The binder covers a largely helical surface of the flagellar protein FliT from a Vulcanimicrobiota bacterium, where leucine and valine side chains lie among charged residues. It is a nanobody of 125 residues, numbered sequentially along its chain, as is the target. All structures and outcomes here are computed, with no binding measurements behind them.

Target sequence: MLPSDSPARSAALAEIGALESSCAELEAALQEHDWERLDTAIGTARRITHALEKELEREDLDRDEAFDDFVRERLERIHAIRDRQIVRLSAYHEELGERLKTFVKFKAYARSIGANSIPPRRAGLDSQQ

Starting nanobody: DVQLVESGGGSVQAGGSLRLSCAASGKTISTYIMGWFRQAPGKEREGVAAGFTLTGSTYYADSVKGRFTVSLDNAENTVYLQMNSLKPEDTALYYCAAALLEVLSGLKPKLYFYWGQGTQVTVSS

Backbone model:
């Protein structure tokens, strides 16, 4: 089995890289308040997540401790970014009520990666994180 | 890193019940998919049950549906496996695990990156 050059390792790492790039795209859409761009980015991130799951399940993927540690650390960073993005979206919840479809999709995506934040019920809630 | 410690294993007669606990520390379980896996001697590790606090989703292996229940307690940062109507074939070393990715069935061990040391369950006839 090849350590760093195996096709299976390369495919999994490519999907992780794509997922990291999707974080930057989501961030840009959030900063620009571009909800159509945000909706597209969420769909892309969900597809990449499913692809990564398939790559990680491959029998020909050699998953030694070092590889798993590397993947885990990158996934943890992605997870932390998503948590912060959900908090930011939640802060604009009432101002963005007419964009409910995008918000519902973002919550569904966040559930797929394990985010722990729920949007506030209304504006004026004390700062919470 | 999250640390996972299982407890509640032991010996029980067929038809009996046990409740396994998995205490997590280091990070909260609310953002992870928490799973229970088991491995009998000479067999591959298999998924038993999994749950995800944020959505309330649960997943069960066909062999344990209706008999086992996974539950999560965010306040105690603990996941439980209630095992009822135990059979000798449930005898195994049971592991608690945590995943960062949503899995369709929730029972794919290769998607779990944090593992406990295991607790032994023995069911005698």
């Amino acid at each position: 089995m090849l350590p760093s050059d195996s096709p299976a390792r390369s495919a999994a790492l490519a999907e992780i890289g794509a997922l990291e790039s999707s974080c930057a795209e989501l961030e840009a859409a959030l900063q620009e308040h571009d909800w159509e761009r945000l909706d597209t980015a969420i769909g892309t991130a969900r597809r990449i997540t499913h692809a990564l799951e398939k790559e990680l399940e491959r029998e020909d993927l050699d998953r030694d401790e070092a590889f798993d540690d590397f993947v885990r650390e990158r996934l943890e960073r992605i997870h932390a970014i998503r948590d912060r993005q959900i908090v930011r979206l939640s802060a604009y919840h009432e101002e963005l009520g007419e964009r409910l479809k995008t918000f519902v999709k973002f919550k569904a995506y966040a559930r797929s990666i394990g985010a722990n934040s729920i949007p506030p019920r209304r504006a004026g809630l004390d700062s919470q994180q | 890193d999250v640390q996972l410690v299982e407890s509640g294993g032991g010996s029980v007669q067929a038809g009996g019940s046990l409740r396994l606990s998995c205490a997590a520390s280091g990070k909260t379980i609310s953002t992870y998919i928490m799973g229970w896996f088991r491995q009998a001697p000479g067999k591959e590790r298999e998924g038993v049950a999994a749950g995800f606090t944020l959505t309330g989703s649960t997943y069960y292996a066909d062999s344990v549906k209706g008999r086992f229940t996974v539950s999560l307690d965010n306040a105690e940062n603990t996941v439980y496996l209630q095992m009822n109507s135990l059979k000798p074939e449930d005898t195994a070393l049971y592991y608690c695990a945590a995943a960062l990715l949503e899995v369709l069935s929730g029972l794919k061990p290769k998607l779990y990156f944090y593992w406990g040391q295991g607790t032994q369950v023995t069911v005698s006839s």

Each step mutates the baseline, the best design so far, and is judged against it.

## Step 1: L104T and L111R

Relative to the baseline, L104T with L111R weakens the predicted interaction. In the binder's CDR3 loop, Leu111 rests against target Glu53, Leu56 and Glu57, while Leu104 only grazes target His50 and Glu53. Arginine might seem suited to the glutamates, but the variant cannot be placed reliably, so the cause stays open.

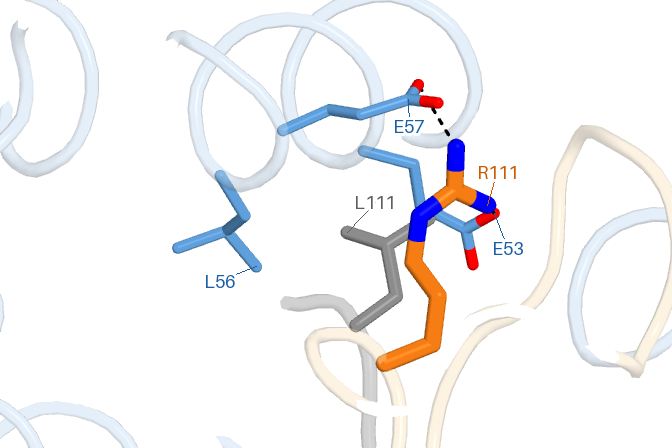
L111R beside target Glu53, Leu56 and Glu57, with the old side chain gray, the new one orange and target residues blue. These views use one predicted model apiece and draw its polar contacts as dashes; only those that persist from model to model count as bonds in the text.

## Step 2: S30R and L111F

In the S30R and L111F variant, modelled binding is weaker than in the baseline. Ser30, in CDR1, lightly brushes target Gly114 and Asn116. Phenylalanine keeps binder position 111 hydrophobic but may fit less well than leucine, although no dependable structure confirms this and either mutation could be responsible.

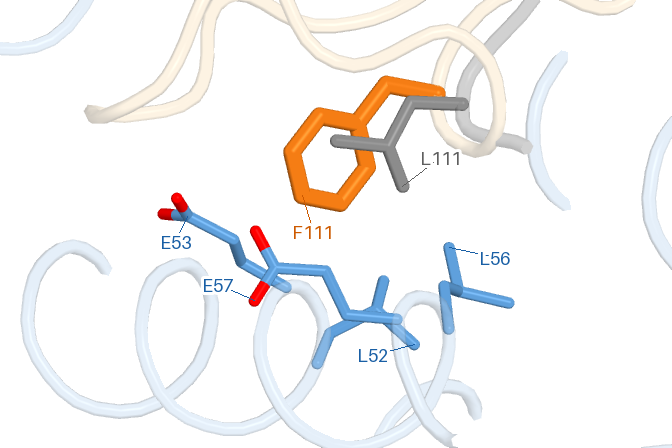
L111F with target Leu52, Glu53, Leu56 and Glu57.

## Step 3: T55E and K110V

Once T55E and K110V are in the sequence, expected affinity is lower. Thr55, in CDR2, lies against target Arg111, while binder Lys110 meets target Glu57 and forms a backbone hydrogen bond to target Arg63. Valine lacks lysine's reach and charge, a possible cost beside an acidic residue, but the new arrangement is uncertain.

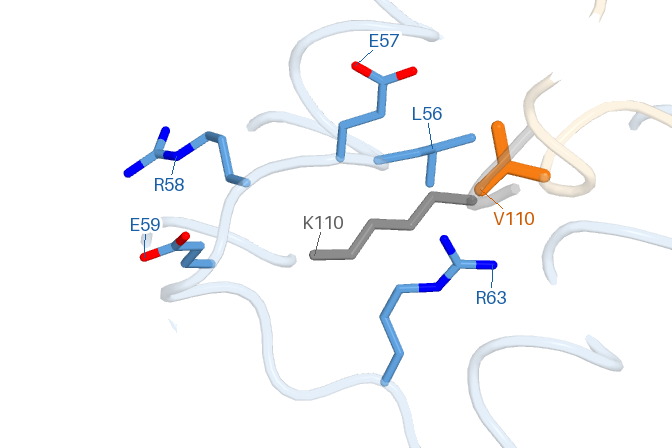
K110V with target Glu57, Arg58, Glu59 and Arg63.

## Step 4: Y114Q

Modelling suggests that the binder loses affinity upon Y114Q. Tyr114, in CDR3, lies against target Arg72 and Glu76 and hydrogen-bonds to the latter. No trustworthy complex emerges with glutamine, so the ring may help seat this version of the loop.

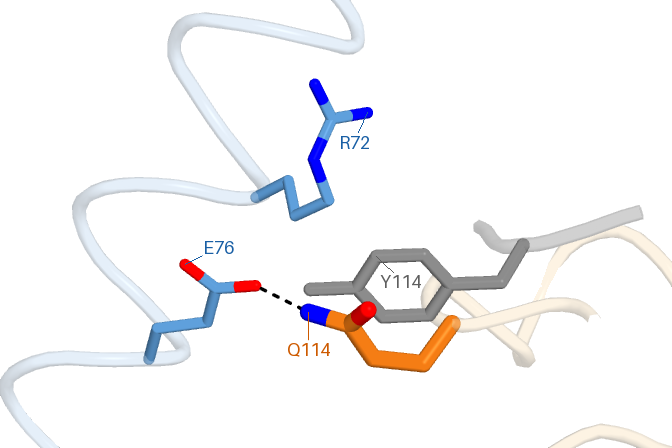
Y114Q with target Arg72 and Glu76.

## Step 5: F113L and Y114Q

With F113L and Y114Q, the binder is predicted to rank below the baseline. Binder Phe113 nestles among target Leu56, Arg63, Asp68, Val71, Arg72 and Leu75. Leucine might fill that space less fully, but its placement is unresolved, and Y114Q alone already loses ground.

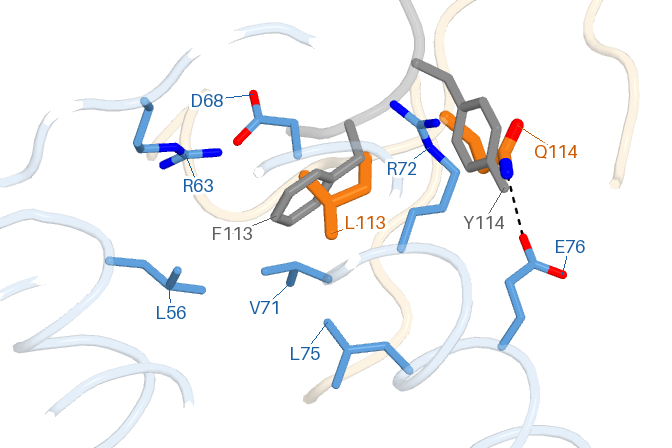
F113L and Y114Q with target Leu56, Val71, Arg72, Leu75 and Glu76.

## Step 6: L54N and F113D

L54N with F113D makes the predicted interaction far weaker than the baseline's. Leu54, in CDR2, originally touches target Arg111 and Asn116. The variant has no reliable position on FliT, but replacing the ring of binder Phe113 with a charge beside target leucines and Asp68 is a plausible penalty. L54N may contribute too.

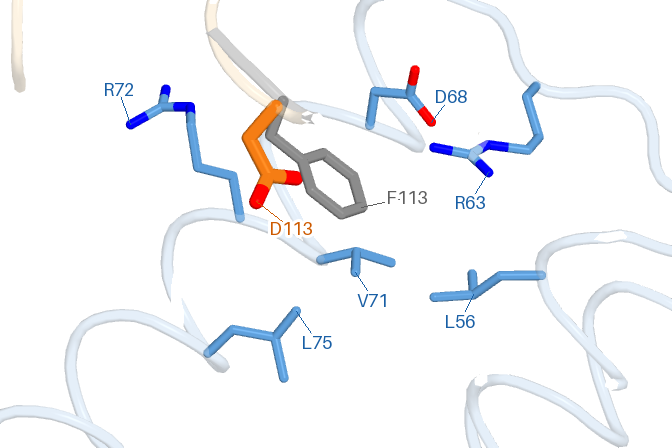
F113D, laid onto the earlier design's pose, with target Leu56, Asp68, Val71 and Leu75.

## Step 7: L100E and L101V

In the L100E and L101V variant, computed binding is weaker, so the starting design remains the baseline. In CDR3, Leu100 contacts target Leu75, Glu76 and His79, and Leu101 contacts target Leu52, Glu53 and Leu75. Glutamate could repel Glu76 and valine could fall short of the leucines, though the model is too uncertain to show either.

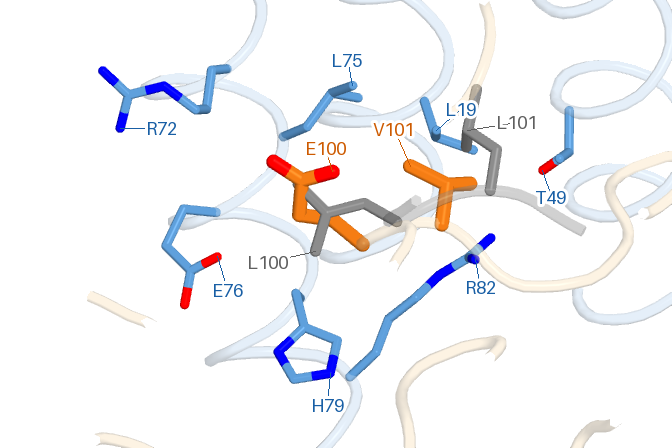
L100E and L101V with target Thr49, Leu75, Glu76 and His79.

## Step 8: L54E, L101W and L104E

Once L54E, L101W and L104E are introduced, predicted affinity is higher, and all three are carried forward. Binder Trp101 lies against target Thr49, Glu53, Leu56 and Leu75 and hydrogen-bonds to Glu53, which binder Val103 now also touches. Neither new glutamate holds a steady contact. Tryptophan's broad ring and NH donor appear suited to this mixed patch, although its share of the gain is not isolated.

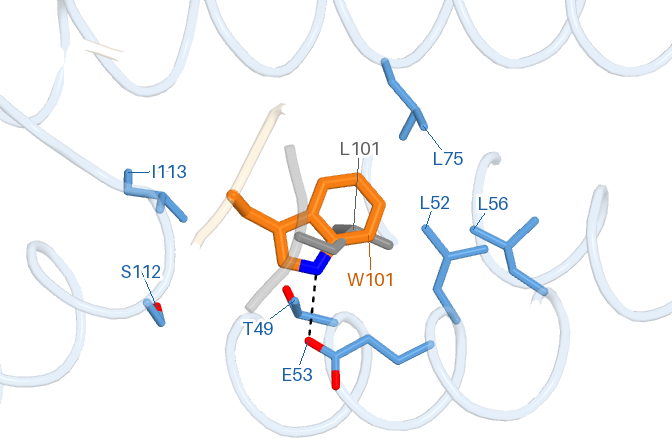
L101W with target Thr49, Leu52, Glu53, Leu56 and Leu75.

## Step 9: L100H and Y114Q

Modelling suggests a loss of affinity upon L100H and Y114Q. Binder His100 keeps leucine's partners and adds a hydrogen bond to target Glu76, while Gln114 gives up tyrosine's hold on Glu76 and retains target Arg72. Asp1, in the binder's framework, gains a salt bridge to Arg72. These exchanges do not clearly explain the decline.

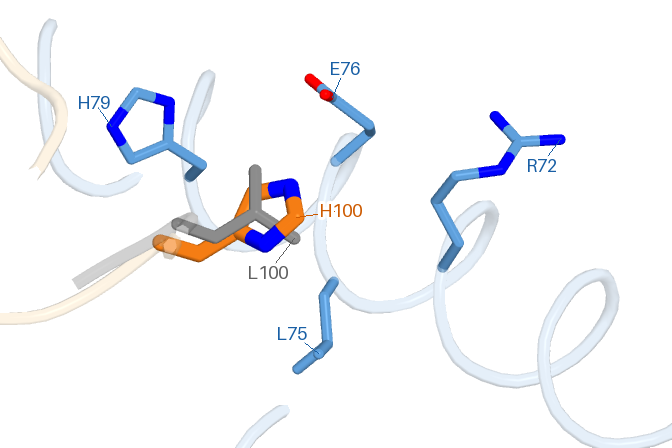
L100H with target Arg72, Leu75, Glu76 and His79.

## Step 10: I33T and L100H

With I33T and L100H, the binder is predicted to rank above the baseline and replaces it. Binder His100 again hydrogen-bonds to target Glu76, as a leucine side chain cannot, and binder Asp1 pairs with target Arg72. The nanobody shifts, and its Val103 loosens from target Glu53. Position 33, in CDR1, has no lasting target contact before or after, so any effect is presumably indirect.

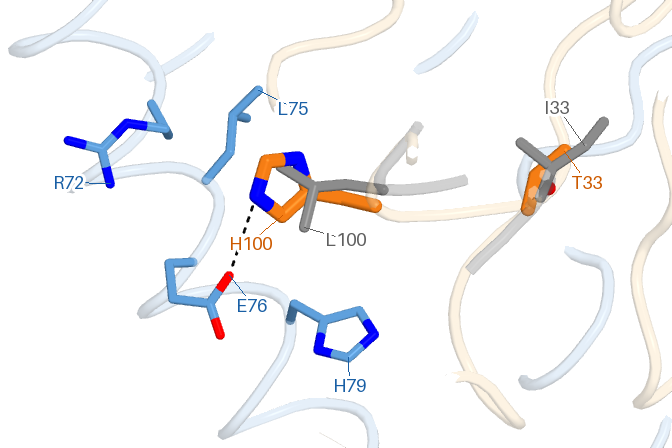
I33T and L100H with target Arg72, Leu75, Glu76 and His79.

## Step 11: V103L

Relative to the baseline, V103L leaves the predicted interaction about the same and is not kept. Binder Val103 skims target Glu53, and leucine extends that faint contact to target Thr49, Leu52 and Leu75. As the binder shifts, its Trp101 reaches target Ile86, and its Glu102 gains a hydrogen bond to target His79 while its Thr31 loses one. These changes may cancel.

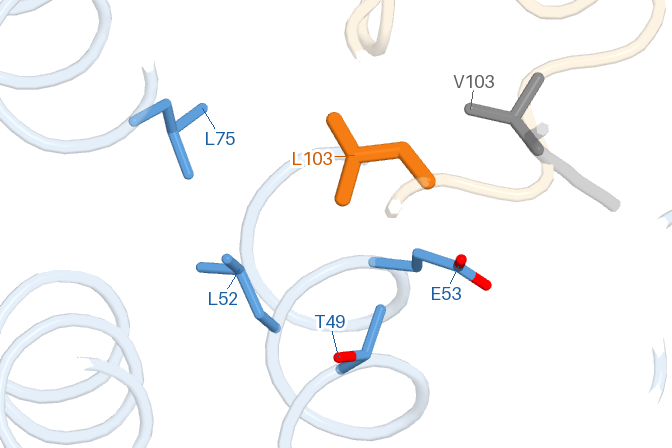
V103L with target Thr49, Leu52, Glu53 and Leu75.

## Step 12: Y114Q

In the Y114Q variant, modelled binding is stronger than in the baseline, and the mutation is kept. Glutamine loses tyrosine's hydrogen bond and only brushes target Arg72 and Glu76, while binder Asp1 settles against Glu76 despite their like charges. The contacts do not explain the gain.

The contrast with step 4 shows that the surrounding sequence matters. This design also differs from the step 9 variant only by I33T, so Thr33 is favored in this setting, perhaps through loop positioning.

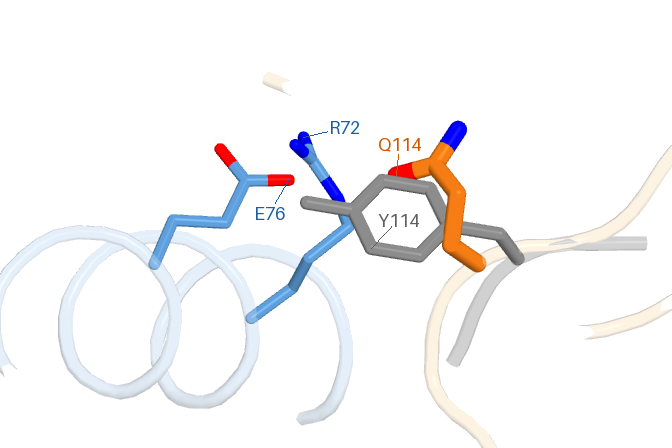
Y114Q with target Arg72 and Glu76.

## Step 13: T31S and V103L

Once T31S and V103L are present, expected affinity is far lower. In CDR1, Ser31 keeps the backbone hydrogen bond to target His79 but loses threonine's side-chain bonds to His79 and Asp83. The binder shifts, with its Leu103 against target Glu53. Since V103L was neutral earlier, suspicion falls on T31S: threonine's methyl group may orient its hydroxyl.

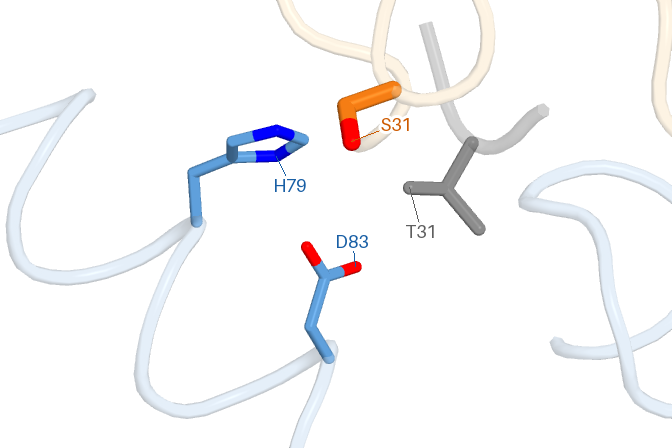
T31S with target His79 and Asp83.

## Step 14: V103L and G106P

Modelling suggests that the binder gains affinity upon V103L and G106P, and both are kept. Leu103 rests on target Glu53, which valine only grazed. Binder Ser105 gains hydrogen bonds to target Glu53 and Glu57, and binder Lys110 gains one to the backbone of target Arg58. Like the glycine it replaces, Pro106 has no stable target contact, but it may stiffen CDR3 in a useful shape.

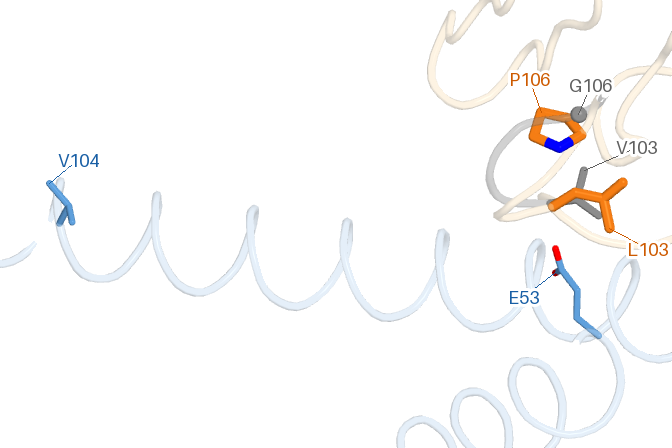
V103L and G106P with target Glu53 and Val104.

## Step 15: W101L and L103V

With W101L and L103V, the binder is predicted to rank far below the baseline. Leu101 retains target Leu52 and Leu75 but loses Thr49, Leu56 and the hydrogen-bonded Glu53. Binder Val103 still meets Glu53, yet binder Glu104 loses its packing there, and the hydrogen bonds to target Glu57 and Arg58 disappear. Tryptophan probably anchors the loop, though both mutations could contribute.

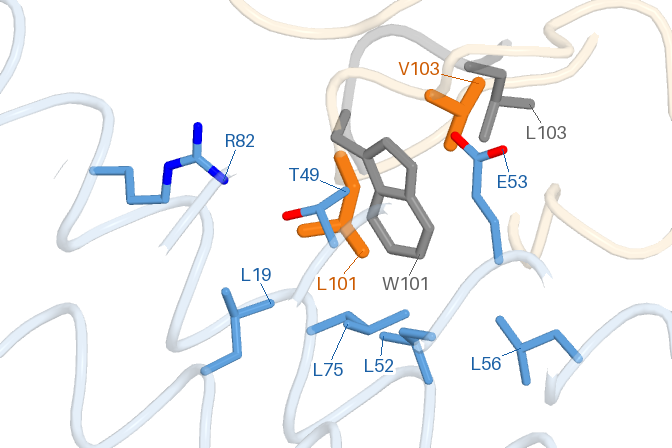
W101L and L103V with target Thr49, Leu52, Glu53, Leu56 and Leu75.

## The resulting design

The best design comes from step 14 and carries I33T, L54E, L100H, L101W, V103L, L104E, G106P and Y114Q. It is predicted to bind far better than the start, with a confidently modelled interface.

Final sequence: DVQLVESGGGSVQAGGSLRLSCAASGKTISTYTMGWFRQAPGKEREGVAAGFTETGSTYYADSVKGRFTVSLDNAENTVYLQMNSLKPEDTALYYCAAAHWELESPLKPKLYFQWGQGTQVTVSS

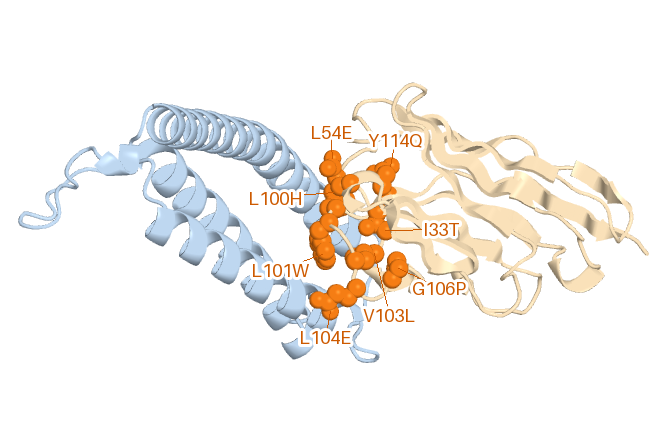
The final complex, with the target pale blue, the binder pale orange and side chains that differ from the start as orange spheres.

The predictions favor a CDR3 that covers the target's leucines with large hydrophobic side chains: Trp101, Leu111 and Phe113. Around them, they favor polar partners, with binder Thr31 bonding to target His79 and Asp83, binder Lys27, Tyr32 and His100 to target Glu76, and binder Ser105, Lys108 and Lys110 to the acidic stretch of target Glu53, Glu57 and Glu59. Binder Thr33 and the Leu103 and Pro106 pair are also favored, whereas Gln114 helps only in a design already carrying Thr33 and His100.

Although they were tested only alongside other mutations, the changes that the predictions argue against are smaller side chains at binder positions 31, 101 and 113, acids at 100 and 113, valine at 110, and arginine or phenylalanine at 111.